# An antibody against a Spo0A homolog

The starting design was an antibody Fv set against the stage 0 sporulation protein A homolog of Halarsenatibacter silvermanii. All structures and binding effects here came from calculation, not experiment.

Target: MLVIDDNSSARKISEEYLQAFGFRTELAVDGETVLEKMKEAETSYDLLLMDWKLPGINGLEAAQKIREEYAVQTRSEIILVSAFDREEIMTEPGSRYISDFLIKPFSPSSLFDTIMDVFGYSGRDIVQE

Starting design: VH: EVQLVESGGGLVQPGGSLRLSCAASGFTSDKRVTHWVRQAPGKGLEWVGLILSKIQKSIYDPKFQDRATISADNSKNTAYLQMNSLRAEDTAVYYCARYRKYALEYWGQGTLVTVSS VL: DIQMTQSPSSLSASVGDRVTITCRASRDIDNRLNWYQQKPGKAPKVLIYYADNLQEGVPSRFSGSGSGTDYTLTISSLQPEDFATYYCLQYDGPPLTFGQGTKVEIK

Here is the predicted structure of the unmutated complex.
Amino acid sequence: MLVIDDNSSARKISEEYLQAFGFRTELAVDGETVLEKMKEAETSYDLLLMDWKLPGINGLEAAQKIREEYAVQTRSEIILVSAFDREEIMTEPGSRYISDFLIKPFSPSSLFDTIMDVFGYSGRDIVQE
Amino acid sequence: EVQLVESGGGLVQPGGSLRLSCAASGFTSDKRVTHWVRQAPGKGLEWVGLILSKIQKSIYDPKFQDRATISADNSKNTAYLQMNSLRAEDTAVYYCARYRKYALEYWGQGTLVTVSS
Amino acid sequence: DIQMTQSPSSLSASVGDRVTITCRASRDIDNRLNWYQQKPGKAPKVLIYYADNLQEGVPSRFSGSGSGTDYTLTISSLQPEDFATYYCLQYDGPPLTFGQGTKVEIK
């Protein structure tokens, strides 16, 4: 799991929640650092928990670059974290690169629900009924 | 339609081990969350743990973490619960259940494990 | 860990009665609560998710309410098929915990 947030308290809280759920976590403070980690990683991250508002390139811009430029990493699930509601985020062009959204402030239960949905959503199996 | 079928239950001596299987049939997907829940005779339901099959990540109730292992074989659409160091209080029907949309929507029929000398 | 205290542990009722079952969480679980029905020899079946949402296919006589730490399952007019054991489940975070169950019996 990779947590990307420029706020040290929010980053620590997210790390603590994920570690309590039993995930191994890594941290990044901005979008450029995320891209460096994606470029240098030998294996993909399972999940990115990424704040929309980051210094430099924002979370949606980072998500777009990850999907378009780092094809090896396209299997990572991306949860975008934002203080803005889902409606406002959905108007942004980069929103199509996001697996799901999480509105700040969030609880451990909201994070757990979102992770379960991202990994438990079976997707549409092609079945002739 | 997803169906879940548990197997591998039976009689085991104290200190023994069992491996339970949860075979899913129907649709195939790499995005699955499978839970294991048990119920001692005449008692309530107790959560054991879960697995995120896509990434092979398991989460346990701490009281089972030292002696339970949940795993999955995605090619067989099957999840497993390995229990070691079994005791009499581990006697229960063991269910697997699949998460969907904020609930354990699909359940198997359960498999009985009896731990007795 | 979040403790779920379910009450009553059993009750006797007649067909047509209104039945109320409660669960209390040891801390605020922000509506992360399911209600399950279990008949003897069968697996549980979800009735209510996210505290007050009725699962598809479940009769409208079932309803959920509550918030914070206190949650209620109500059966407005008990039917013969409703004699079963009912469980709440909190999923605010792992470990997930069930209430101890409420057995609803024929009076």

Numbering is sequential along each chain. HC and LC mark the antibody's heavy and light chains, and unmarked residues are the target's.

The Fv sat across the helix running from Pro108 to Gly120. CDR-H1 and CDR-H2 gathered around Phe119, CDR-H3 and CDR-L1 faced the acidic Asp113 and Asp117, and CDR-L3 lay against Phe21 and Phe112.

## The helix face and its end

The first variant, HC Y102K in CDR-H3 with LC L96Y in CDR-L3, was predicted to bind better. HC Tyr102 had rested against Asp113, whereas the positively charged lysine formed a salt bridge with Asp117. LC Tyr96 kept the leucine's contact with Phe112. Both changes were carried forward, making this variant the parent, or best design so far.

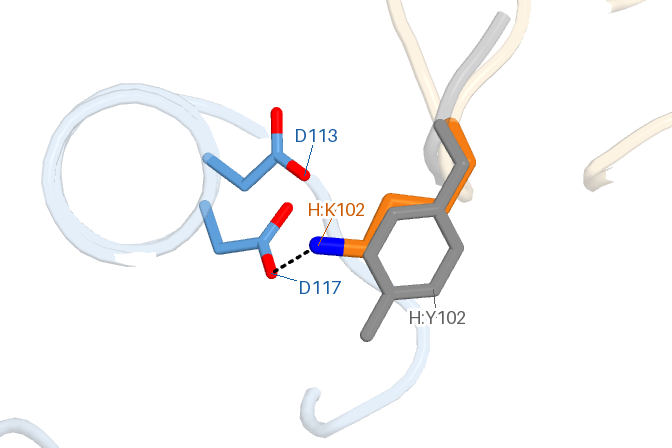
HC Y102K near Asp113 and Asp117, with the old side chain gray, the new one orange and the target's residues blue. In every panel, a dashed line is a polar contact in that particular model; the discussion ignores those that don't recur across predictions.

The calculation disfavored HC K31R and V33T in CDR-H1, combined with HC K101R in CDR-H3. HC Lys31 had hydrogen-bonded to the Val118 backbone and leaned on Phe119 and Gly120, but arginine found no lasting partner. That loss may have outweighed the threonine's new contacts with Met116 and Phe119. HC residue 101 only grazed the target in either form.

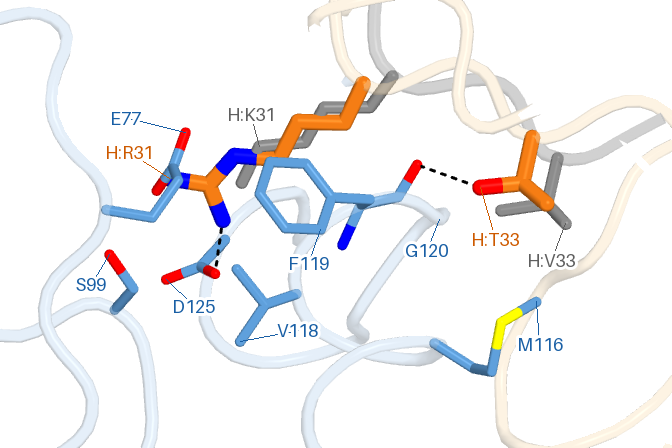
HC K31R and V33T beside Met116, Val118, Phe119 and Gly120.

## CDR-L3 and its surroundings

With LC G93L alone, the modelled interface improved. Glycine, lacking a side chain, had only brushed Ser109, while leucine reached Phe21, Pro108 and Ser109. Covering this largely nonpolar patch probably explained the gain, though HC Lys102 also added a salt bridge to Asp113. This became the parent.

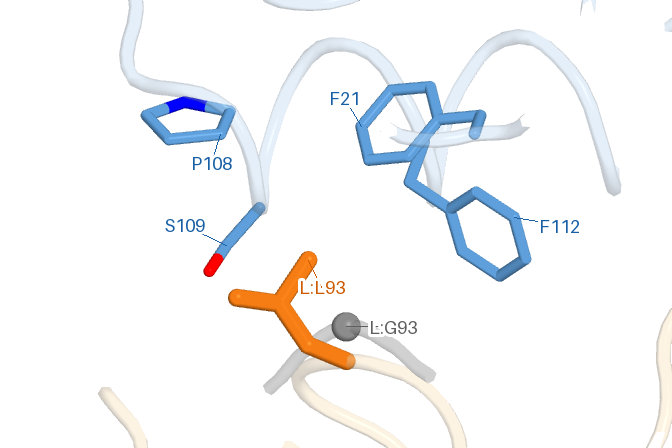
LC G93L among Phe21, Pro108, Ser109 and Phe112.

Pairing LC D92A with the reversion LC Y96L left predicted binding about the same, and the parent stayed. Alanine gave up the aspartate's hydrogen bond to Ser109, and leucine met Phe112 as tyrosine had. Neither the acid nor the ring appeared essential.

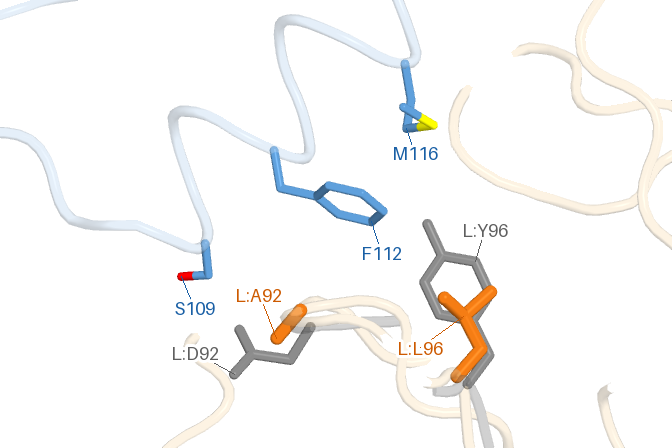
LC D92A and Y96L near Ser109, Phe112 and Met116.

A variant carrying HC S29D, HC R100I and LC L93F was predicted to bind worse. In CDR-H1, the aspartate traded the serine's contact with Asp125 for a hydrogen bond to Ser122. In CDR-H3, isoleucine lost the arginine's hold on Tyr121 and Ile126. The rigid phenylalanine touched Phe21 but missed Pro108 and Ser109. Any of these could have contributed.

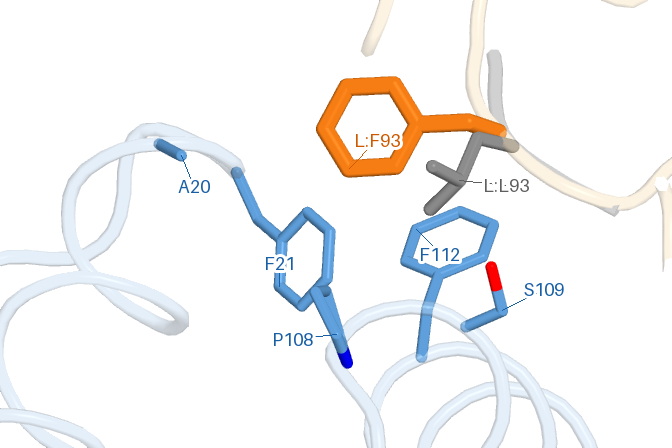
LC L93F with Ala20, Phe21, Pro108, Ser109 and Phe112.

## Around Met116

HC Y99D in CDR-H3, together with LC Y91F and D92G, made little difference to the prediction and was not kept. HC Tyr99 had lain against Met116 and hydrogen-bonded to Asp117, while aspartate only skimmed the surface. LC residue 91 stayed marginal, and LC Gly92 bonded to Ser109 through its backbone. New contacts, from HC Val33 to Met116 and LC Tyr50 to Asp113, may have compensated.

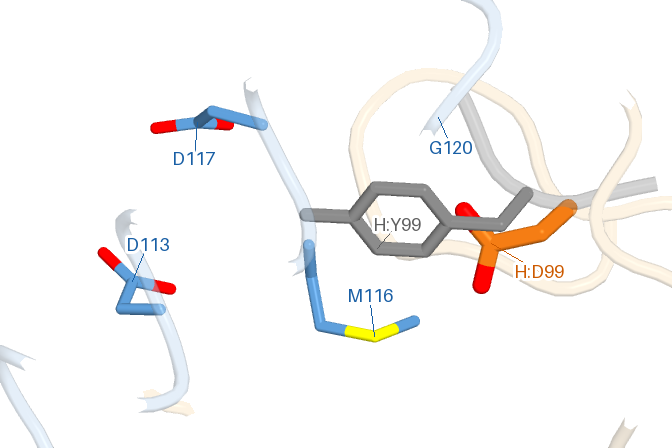
HC Y99D facing Asp113, Met116, Asp117 and Gly120.

The modelled interface deteriorated with HC Y99H and LC R32H. Histidine, too, gave up HC Tyr99's contacts. In CDR-L1, the arginine's salt bridge to Asp113 became a hydrogen bond from a shorter, mostly neutral histidine. Since the previous variant had tolerated losing the tyrosine, the LC change seemed the likelier cause.

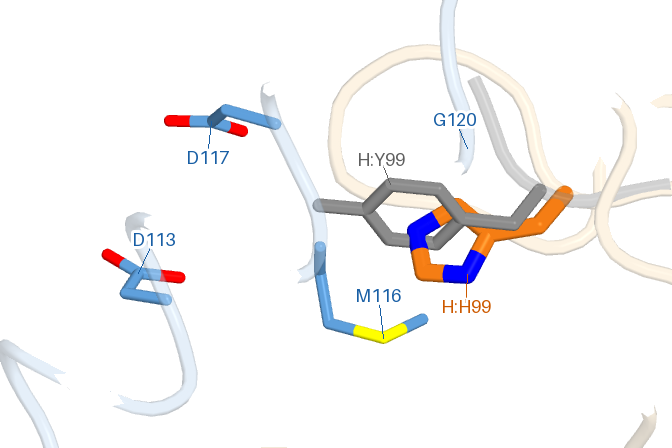
HC Y99H alongside Asp113, Met116, Asp117 and Gly120.

HC V33F with HC Y106M in CDR-H3 was predicted to bind far worse. Phenylalanine added Met116 to the valine's contact with Gly120, and methionine lost the tyrosine's faint touch on Ile126. The whole Fv shifted, breaking HC Lys31's salt bridge to Glu77 and HC Arg32's backbone hydrogen bond to Phe119. The ring may have been too bulky to sit so near the helix.

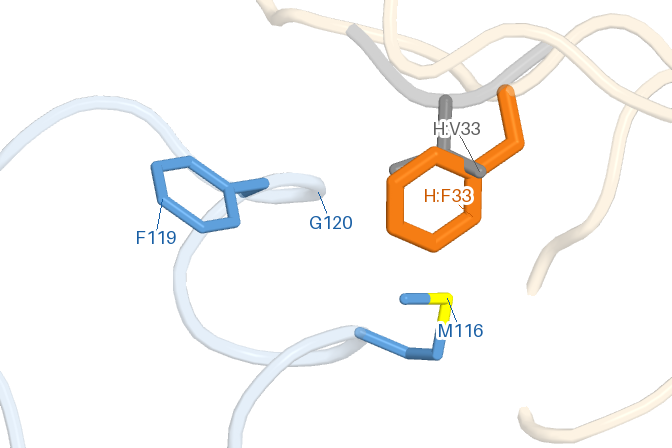
HC V33F against Met116, Phe119 and Gly120.

The calculation favored HC V33I, HC Y99W and LC D92A together. Isoleucine, one carbon larger than valine, spanned Met116, Phe119 and Gly120. Tryptophan kept the Met116 contact without the bond to Asp117, and alanine held Ser109 through its backbone. Fuller nonpolar packing around Met116 was a plausible reason, although no change was tested alone. All three entered the parent.

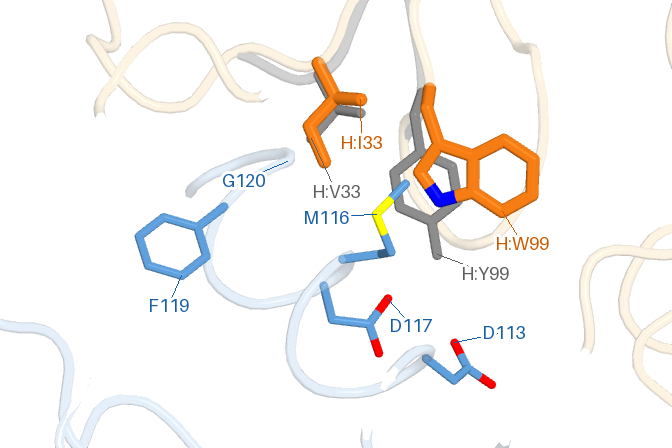
HC V33I and Y99W around Met116, Asp117, Phe119 and Gly120.

## The target's tail and the Gly22 loop

Combining HC S29F with HC I59N in CDR-H2 gave worse predicted binding. Phenylalanine lost the serine's contact with the acidic Asp125, and polar asparagine abandoned the isoleucine's packing against Phe112. HC Val2, Phe27 and Thr28 also lost contacts with the target's tail.

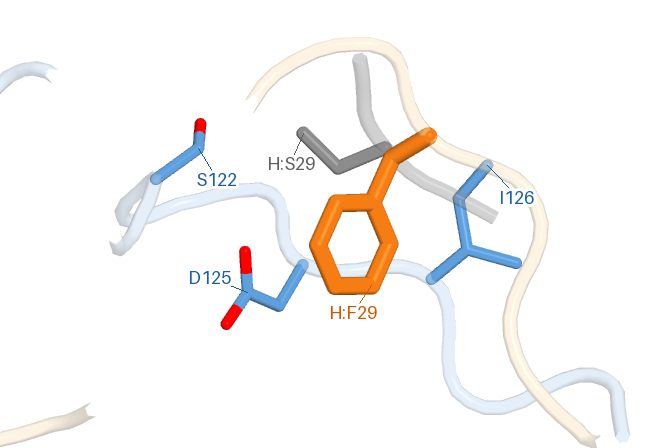
HC S29F near Ser122, Asp125 and Ile126.

HC G26N in CDR-H1 plus HC K57S in CDR-H2 was disfavored by the calculation. Lysine had stretched along Gly22 and Phe23 and hydrogen-bonded to the Gly22 backbone, a reach serine could not match. Asparagine lost the glycine's light contact with the tail, and HC Thr28 lost its bonds to Arg124 and Asp125.

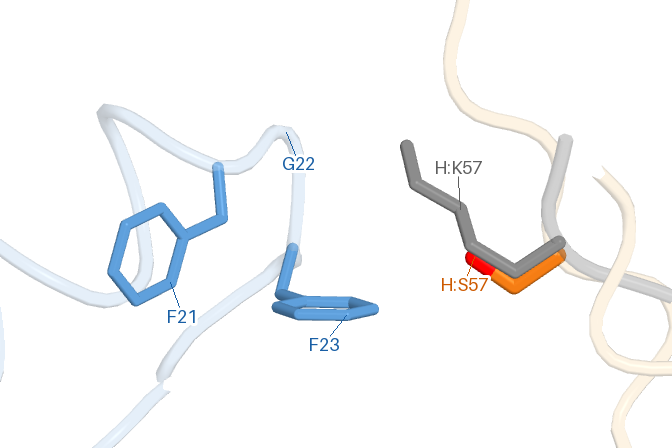
HC K57S beside Phe21, Gly22 and Phe23.

The prediction hardly moved with HC G26L and S29T, so the parent remained. Leucine made no stable contact, and threonine met Tyr121 where serine had met Asp125. Several tail contacts vanished here too, suggesting that the CDR-H2 changes had mattered more in the two preceding variants.

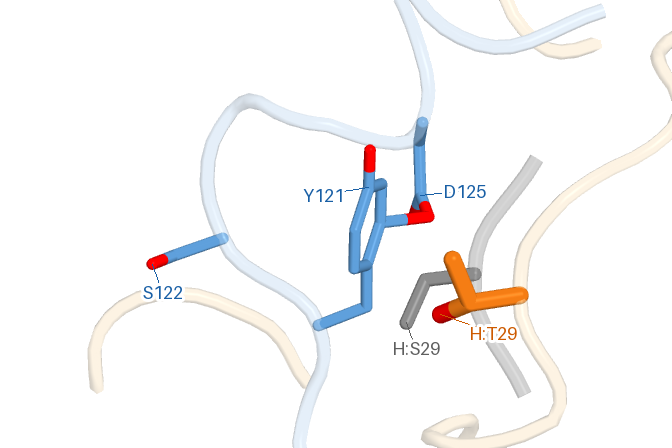
HC S29T with Tyr121, Ser122 and Asp125.

## Asp113 and Asp117

On its own, HC K102L was predicted to bind worse. Lysine had bridged both Asp113 and Asp117, while uncharged leucine engaged neither. Some CDR-H1 contacts also slipped, but lost charge pairing was the simplest explanation.

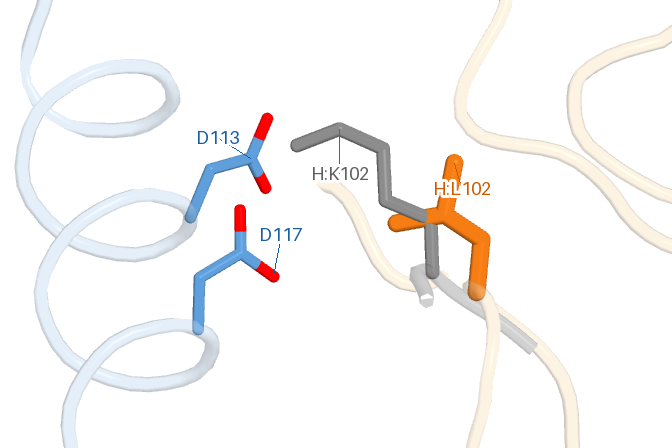
HC K102L opposite Asp113 and Asp117.

The modelled interface also deteriorated with the single change LC R32S. Arginine had lain along Ser109 and Ser110 and paired with Asp113, and serine held none of them. As with histidine earlier, a shorter side chain without a firm positive charge seemed a poor substitute.

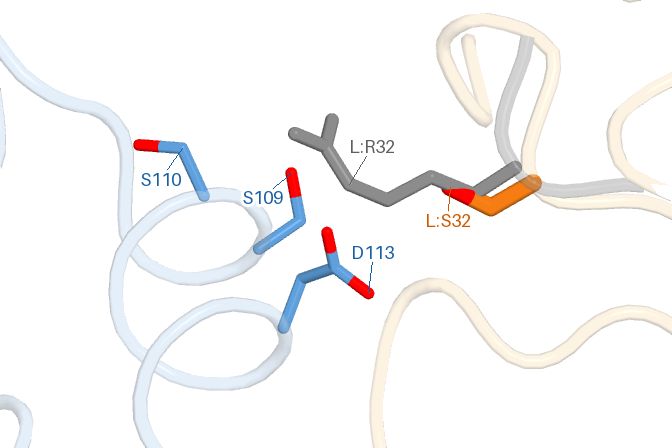
LC R32S near Ser109, Ser110 and Asp113.

## What the target wants

The best design carried HC V33I, Y99W and Y102K with LC D92A, G93L and L96Y. It was predicted to bind far better than the start, with a confidently modelled interface.

Final design: VH: EVQLVESGGGLVQPGGSLRLSCAASGFTSDKRITHWVRQAPGKGLEWVGLILSKIQKSIYDPKFQDRATISADNSKNTAYLQMNSLRAEDTAVYYCARWRKKALEYWGQGTLVTVSS VL: DIQMTQSPSSLSASVGDRVTITCRASRDIDNRLNWYQQKPGKAPKVLIYYADNLQEGVPSRFSGSGSGTDYTLTISSLQPEDFATYYCLQYALPPYTFGQGTKVEIK

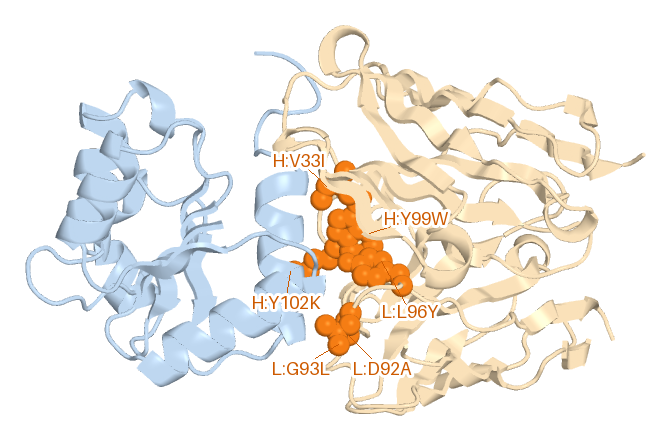
The whole final complex, with the target pale blue, the antibody pale orange and side chains that differ from the start as orange spheres.

Single changes gave the clearest guidance. The predictions favored long, positive side chains at HC 102 and LC 32, facing Asp113 and Asp117, and leucine at LC 93, covering Phe21 and Pro108.

Grouped changes pointed, less firmly, to isoleucine at HC 33 and tryptophan at HC 99 around Met116, and to isoleucine at HC 59 against Phe112. They also supported keeping HC Lys31 and Lys57, which reached the target's backbone. LC 92, LC 96 and the contacts between CDR-H1 and the tail looked more forgiving.

The predictions argued against removing the positive charges opposite the two aspartates and, more tentatively, against shortening HC 57 or crowding HC 33 with an aromatic ring.